A methionine on one helix of an ArsR family transcriptional regulator from Ignicoccus lies at the middle of the site addressed here, with a leucine and a tyrosine nearby and charged residues around them. The binder is a nanobody of 118 residues, and the target sequence may represent a single domain. All structures and binding effects are model predictions, and experiments might show something different.

Target: MGTDKTRTWRSRPLAFMIYNLITAKGSVKLSELQESLSYVPPFKDAGISKTELLKALMYLELNGLVHVRRDRSDYIITLLEKAPSQS

Starting nanobody: QVQLVETGGGLVQPGGSLKLSCAASGSTSNIDAMGWYRQAPGKQRELVATMLDDGEIISEDSVKGRFTISRDNAKNTVYLQMNSLKPEDTAVYYCNAKDFDGSGPSYWGQGTQVTVSS

In silico complex, binder last:
Amino acid sequence: MGTDKTRTWRSRPLAFMIYNLITAKGSVKLSELQESLSYVPPFKDAGISKTELLKALMYLELNGLVHVRRDRSDYIITLLEKAPSQS
Amino acid sequence: QVQLVETGGGLVQPGGSLKLSCAASGSTSNIDAMGWYRQAPGKQRELVATMLDDGEIISEDSVKGRFTISRDNAKNTVYLQMNSLKPEDTAVYYCNAKDFDGSGPSYWGQGTQVTVSS
Repeated sequence: MGTDKTRTWRSRPLAFMIYNLITAKGSVKLSELQESLSYVPPFKDAGISKTELLKALMYLELNGLVHVRRDRSDYIITLLEKAPSQS
Repeated sequence: QVQLVETGGGLVQPGGSLKLSCAASGSTSNIDAMGWYRQAPGKQRELVATMLDDGEIISEDSVKGRFTISRDNAKNTVYLQMNSLKPEDTAVYYCNAKDFDGSGPSYWGQGTQVTVSS
């Protein structure tokens, strides 16, 4: 199936990788994400700015997957895996 | 509770300009970020530009250099100056406000239609 050009969070490599990291830990700080992602292809060589991280997190939050809050000079990101869709 | 009201949308030719306004009212003292998202038909909503309370601007690369976000704190109003508009900018533009100190959801306006068509 063709690549979706609508910039969904699943097709954005950074947002996808952040989501996977958060699901493993439950919550992380923005500074910790920046450090962890500096070792991950495809972002390993270019590094990742705070602004690019926040942009990716805004997409995850827009899709209801995380909550971003301020903690002094840093941000805390928590997984919004509330009650799963229970029928 | 925060209410957001967008104005300034409309029909414009490619290359034209529009200025959107979003006025916030209600319990606005805790709003830490205000900005703009857009949603084209059949697509997911995407970030356009947002301004944090420290003045930092986060925007999509596709609008950098063409769109400028600004804020009037006395009026609790955020603006989006859109220049060099292209047909792909056609969308409903939504204002968004966020309180980073709370755990509640973002606040959204009802949206204003921008159509770029010859």

Numbering is sequential along each chain, not by an antibody scheme. Initially, the nanobody's CDR2 and framework cover the helical face around target M58, while CDR3 meets the strand from target H67 to R70. Each step modifies the best design so far, the incumbent.

## Step 1

The first swaps are L52→E + I58→V + S103→K. In CDR2, L52 grazes target L54 and Y75, and I58 packs against target T51, L54, K55 and M58; S103 in CDR3 skims target H67. Predicted binding is much weaker, and the starting design remains the incumbent. No reliable pose emerges. A carboxylate beside nonpolar target residues may be costly, but the three swaps cannot be separated.

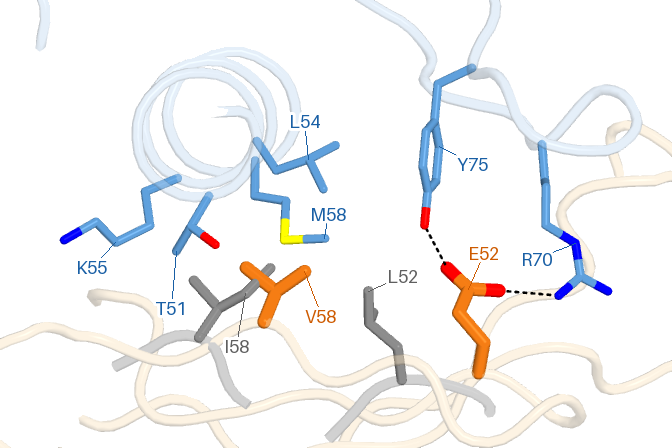
Binder swaps I58→V and L52→E near target T51, L54, K55, M58, R70 and Y75, with old side chains in gray, new ones in orange and target residues in blue. The close-ups each come from a single predicted structure, whose polar contacts are dashed; only those that persist from model to model count as bonds in the text.

## Step 2

In D32→I + S59→V + S103→R, D32 of CDR1 is initially in marginal contact with target R70, S59 of CDR2 has a backbone hydrogen bond with target K55, and S103 skims target H67. The calculation disfavors the set. I32 packs against R70 and R103 stays peripheral, while V59 loses the bond to K55. That loss, or the removal of an acid near an arginine, may be responsible.

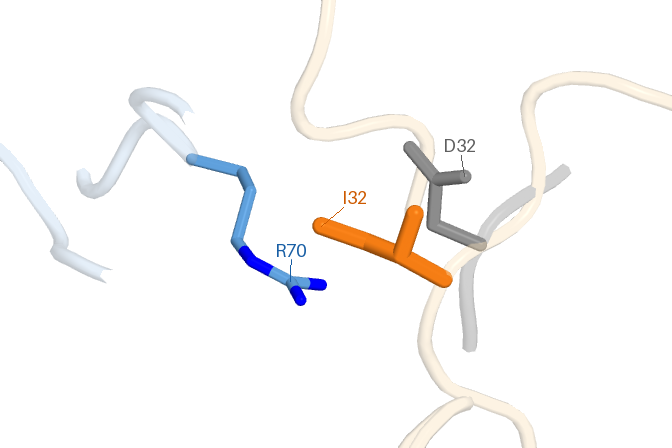
Binder swap D32→I beside target R70.

## Step 3

T50→V alters a CDR2 residue that rests against target M58. Predicted affinity increases, and the variant becomes the incumbent. V50 itself contacts M58 only lightly in this structure, but framework L47 now packs against the methionine, and framework Q44 gains a hydrogen bond to target T8. Valine is threonine's shape with a methyl in place of the hydroxyl, so the benefit probably comes from a less polar environment around M58.

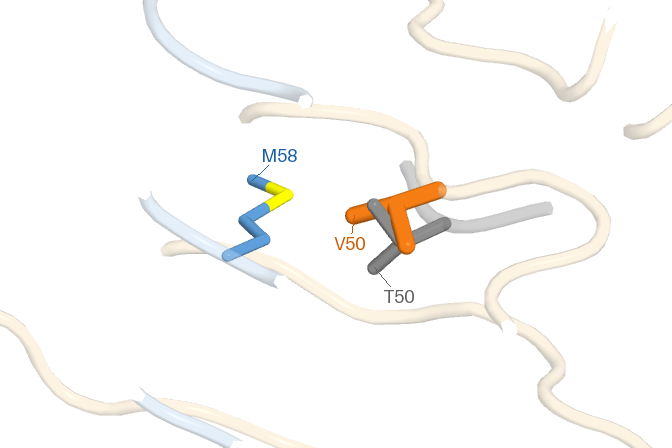
Binder swap T50→V beside target M58.

## Step 4

Three CDR3 residues change in F100→W + D101→S + G102→Y. F100 lies against target V68, R69, R70 and Y75 and shares a backbone-to-backbone hydrogen bond with R70; D101 and G102 brush target R70 and R69, respectively. The result is a predicted gain, and all three swaps are carried forward.

W100 keeps the backbone bond, reaches target M58 and hydrogen-bonds to target E61, consistent with the indole's larger surface and NH donor. S101 and Y102 each form a backbone hydrogen bond with target H67, and Y102 packs against R69. Binder K98 trades a hydrogen bond to the target V68 backbone for contact with M58. The loop seems to fit the strand better, though no swap can claim sole credit.

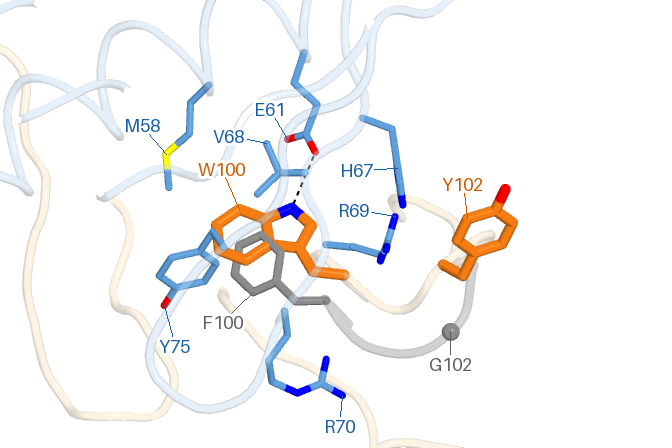
Binder swaps F100→W and G102→Y with target M58, E61, H67, V68, R69, R70 and Y75.

## Step 5

D99→Y + S101→Y + Y102→V also falls in CDR3. D99 has no persistent target contact, whereas S101 and Y102 both bond to target H67 and Y102 leans on target R69. By the model, the variant is less likely to bind, and it is dropped. Y99 and V102 make no lasting contact, and Y101 only grazes target R69 and R70. Losing both H67 bonds and the ring against the arginine plausibly explains the decline.

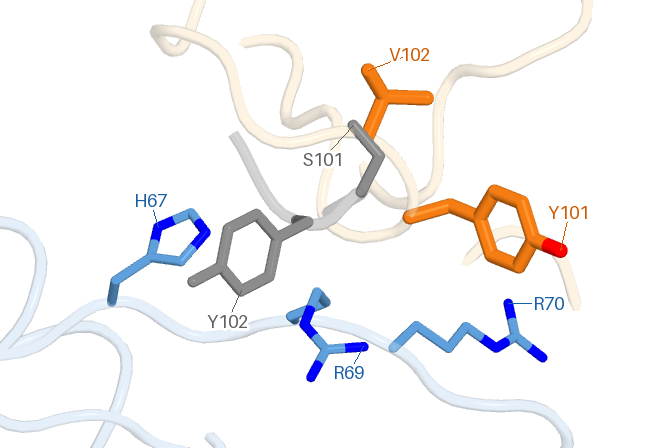
Binder swaps S101→Y and Y102→V near target H67, R69 and R70.

## Step 6

The next set is L52→K + D54→N + K98→N. In CDR2, L52 lightly contacts target L54, M58 and Y75, and D54 skims target K50. K98 in CDR3 packs on target M58 and forms a salt bridge with target E61. Predicted affinity decreases sharply, so the incumbent stands. The model finds no dependable pose. Asparagine cannot supply the salt bridge, and position 52 again receives a charge near nonpolar residues; either could contribute.

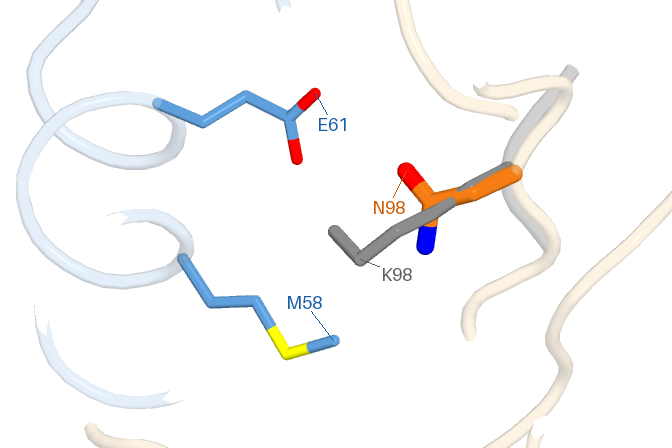
Binder swap K98→N with target M58 and E61, the variant overlaid on the earlier design's pose.

## Step 7

S59→A + W100→R + G104→L replaces the serine bonded to target K55, the tryptophan spanning target M58, E61 and the strand, and a CDR3 glycine skimming target H67. Predicted binding is weaker, and the set is discarded. A59 loses its hydrogen bond, R100 merely grazes target R69, and L104 adds nothing evident. Binder D54 gains a salt bridge to target R70 as binder D32 loses one. Arginine probably suits position 100 poorly, lacking a ring and facing two target arginines.

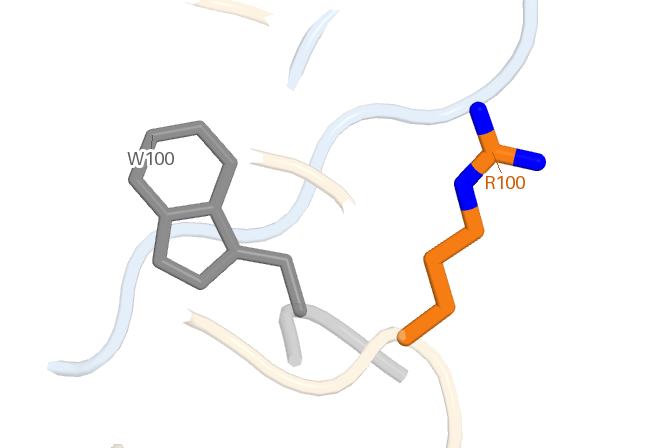
Binder swap W100→R, with the old binder overlaid on the new pose and no target residue near enough to draw.

## Step 8

E56→L changes a CDR2 glutamate that, in the incumbent, forms a salt bridge with target K50. Predicted affinity is essentially unchanged, and the swap is not retained. L56 packs against K50 instead, and the bond from binder Q44 to target T8 disappears. Contact with the lysine's aliphatic stem may be worth about as much as the ion pair.

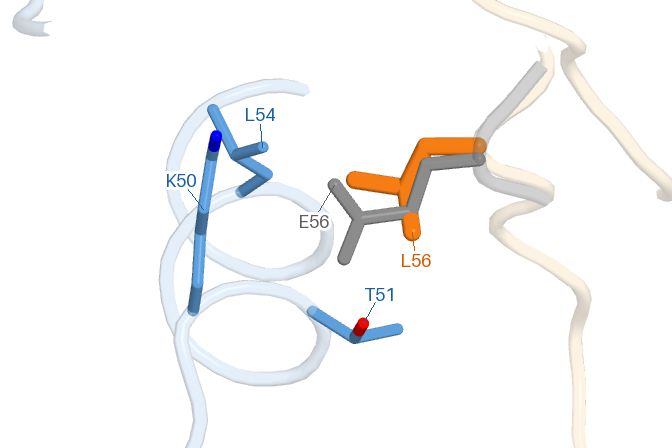
Binder swap E56→L with target K50, T51 and L54.

## Step 9

E56→L + I58→V + S103→Y involves the glutamate paired with target K50, the isoleucine against target T51, L54, K55 and M58, and a serine now without steady contact. The calculation favors this combination, which becomes the incumbent.

L56 packs against both K50 and T51, V58 keeps all of the isoleucine's partners, and Y103 brushes target H67. Binder K98 also packs against target E61. Since E56→L alone is neutral, the gain presumably needs at least one of the other swaps; a smaller residue at 58 might let the leucine settle against the helix. The result also suggests that I58→V alone does not explain step 1.

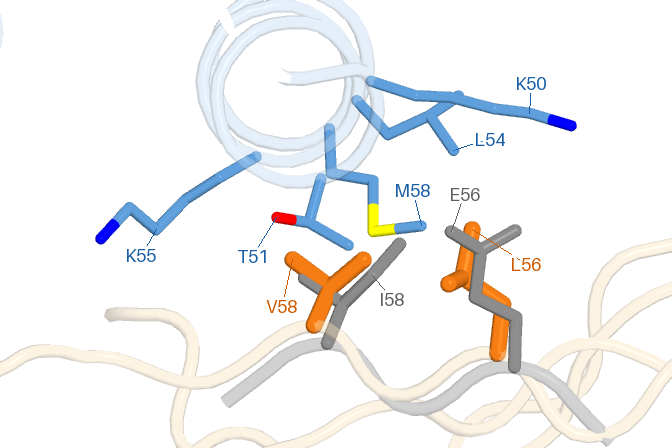
Binder swaps I58→V and E56→L with target K50, T51, L54, K55 and M58.

## Step 10

In the incumbent, D32 forms a salt bridge with target R70, I57 of CDR2 grazes target T51, and S59 bonds to target K55. D32→S + I57→L + S59→K produces a large predicted loss and is rejected. No trustworthy pose is available to explain it, but removing an acid near R70 while adding a lysine near K55 could be electrostatically unfavorable.

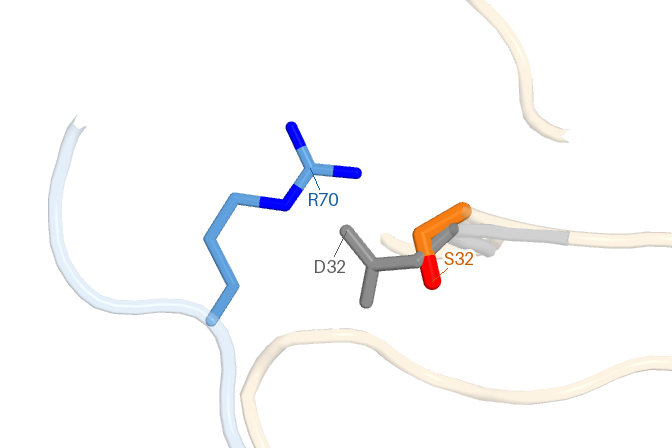
Binder swap D32→S with target R70, the variant overlaid on the earlier design's pose.

## Step 11

G104→S adds a small side chain where CDR3 only skims target H67. The calculation is indifferent, and glycine stays. S104 has the same faint contact, suggesting that this position lies at the edge of the interface.

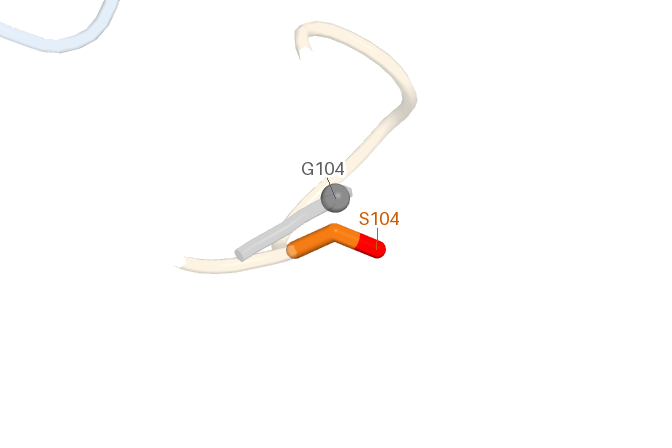
Binder swap G104→S, with no target residue near enough to draw.

## Step 12

D32→Y + W100→I + S101→Y replaces the acid paired with target R70, the tryptophan between target M58 and the strand, and the serine bonded to target H67. Predicted affinity decreases, leaving the incumbent in place. Y32 packs against target R70 and Y75, but I100 contacts only R70 and Y101 has no stable partner. The new packing apparently cannot offset the lost salt bridge, hydrogen bonds and indole surface.

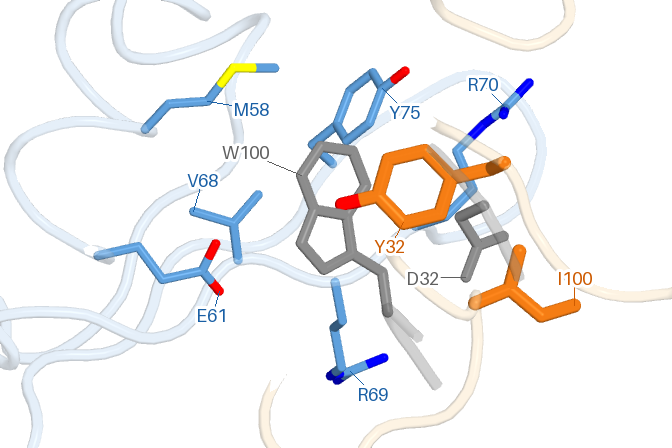
Binder swaps W100→I and D32→Y with target M58, E61, V68, R69, R70 and Y75.

## Step 13

D32→Y + V50→F + W100→Y puts aromatic rings in place of the acid at target R70, the valine now packed on target M58, and the tryptophan reaching target M58, E61 and the strand. This variant is disfavored by the calculation and set aside.

Y32 packs against target R70 and Y75 and bonds to the target V68 backbone, while Y100 packs only on R70. F50 still contacts M58, but binder L47 shifts from M58 to target K55, and binder S59 loses its hydrogen bond. The phenyl ring may crowd the helix, and tyrosine does not reproduce the tryptophan's contacts here.

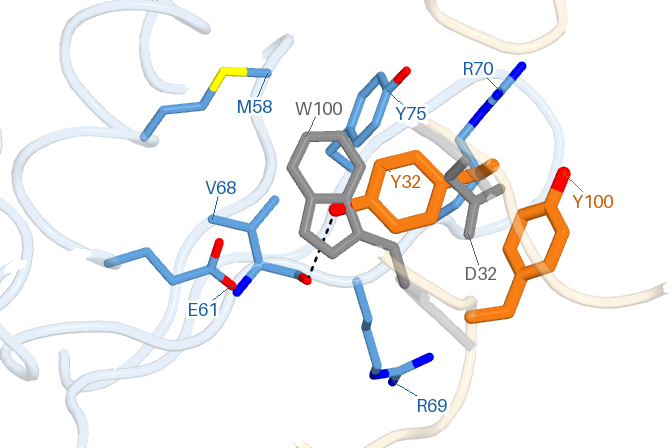
Binder swaps W100→Y and D32→Y with target M58, E61, V68, R69, R70 and Y75.

## Step 14

S59→T adds a methyl group to the residue with a backbone hydrogen bond to target K55. Predicted binding is about the same, so serine is kept. T59 preserves the bond. Because it involves backbone, the bond probably depends more on local geometry than on a particular side chain.

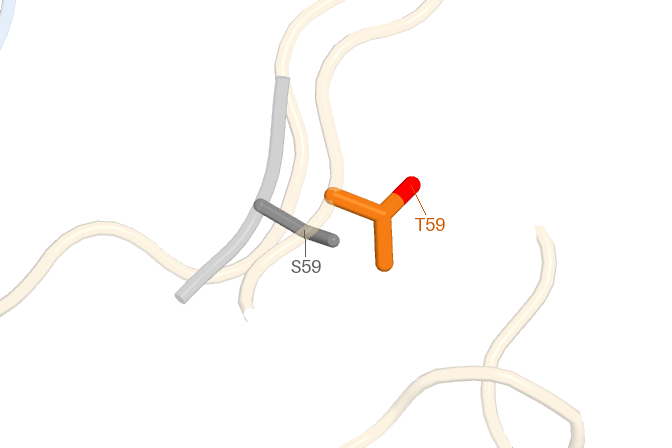
Binder swap S59→T, with no target residue near enough to draw.

## Step 15

D54→T removes a CDR2 charge in faint contact with target K50. There is no appreciable predicted gain or loss, and the incumbent is unchanged. T54 has no lasting target contact, which suggests that the aspartate contributes little.

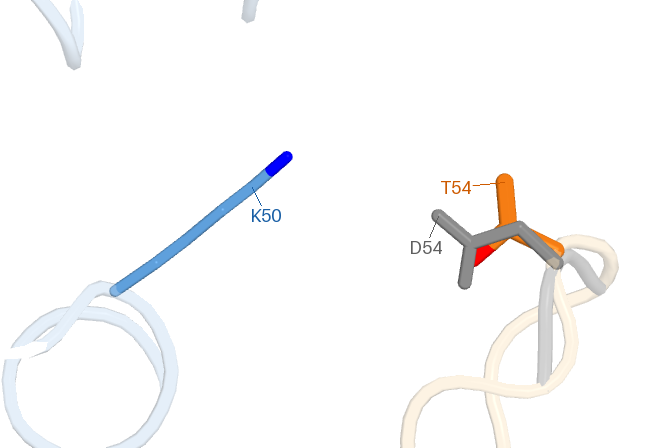
Binder swap D54→T near target K50.

## Step 16

D32→Q + S59→W + W100→M alters the partners of target R70, of target K55, and of the surface from target M58 and E61 to Y75. The model rates the variant less likely to bind, and it is not adopted.

Q32 only brushes R70, although binder D54 picks up a salt bridge there, and W59 keeps the backbone bond to K55. M100 retains the strand contacts but reaches neither M58 nor E61, and binder K98 also leaves M58. Thinner coverage of the methionine may contribute to the loss.

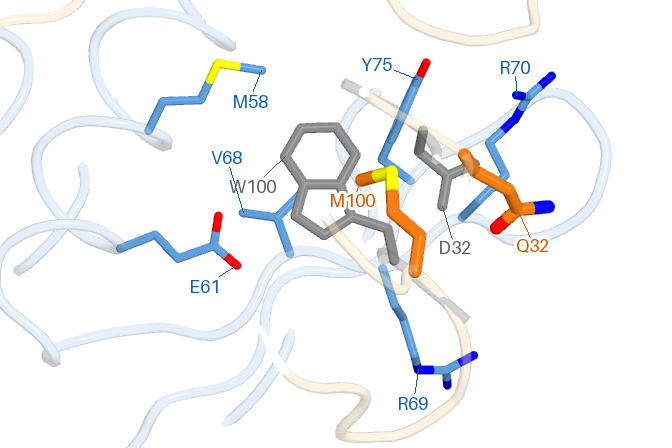
Binder swaps W100→M and D32→Q with target M58, E61, V68, R69, R70 and Y75.

## Final design and site preferences

The best design is the incumbent from step 9, carrying T50→V + E56→L + I58→V + F100→W + D101→S + G102→Y + S103→Y. Its predicted binding is much stronger than that of the starting nanobody, and its interface is modelled with confidence.

Final nanobody: QVQLVETGGGLVQPGGSLKLSCAASGSTSNIDAMGWYRQAPGKQRELVAVMLDDGLIVSEDSVKGRFTISRDNAKNTVYLQMNSLKPEDTAVYYCNAKDWSYYGPSYWGQGTQVTVSS

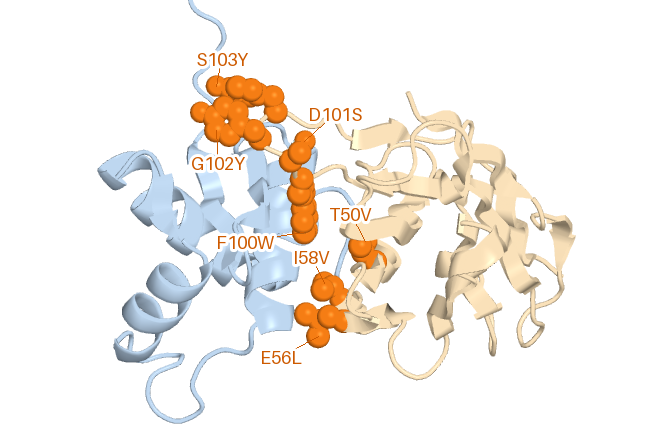
The whole final complex, with the target in pale blue, the binder in pale orange and side chains that differ from the start as orange spheres.

The predictions favor a nonpolar surround for target M58, supplied by binder L47, V50, V58, W100 and the stem of K98. Valine over threonine at binder position 50 is the only gain traced to a single swap. Framework Y37, R45 and W108 cover target L62, and framework L47 and E60 engage target Y59.

Along the target strand, the calculation favors tryptophan at binder position 100, linking helix and strand, with S101 and Y102 bonding to target H67 and the tyrosine lying against target R69. The favored design also pairs opposite charges: binder D32 and D53 with target R70, binder K98 with target E61, and framework D61 and K64 with target K55 and E52, respectively. Binder positions 54, 56, 59 and 104 tolerate the single swaps tested.

The predictions argue against replacing binder W100 or D32, charging position 52, removing K98, putting a bulky ring at 50 or 101, or disrupting the backbone bond between position 59 and target K55. These cautions all come from combined swaps, so the individual cost of each remains uncertain.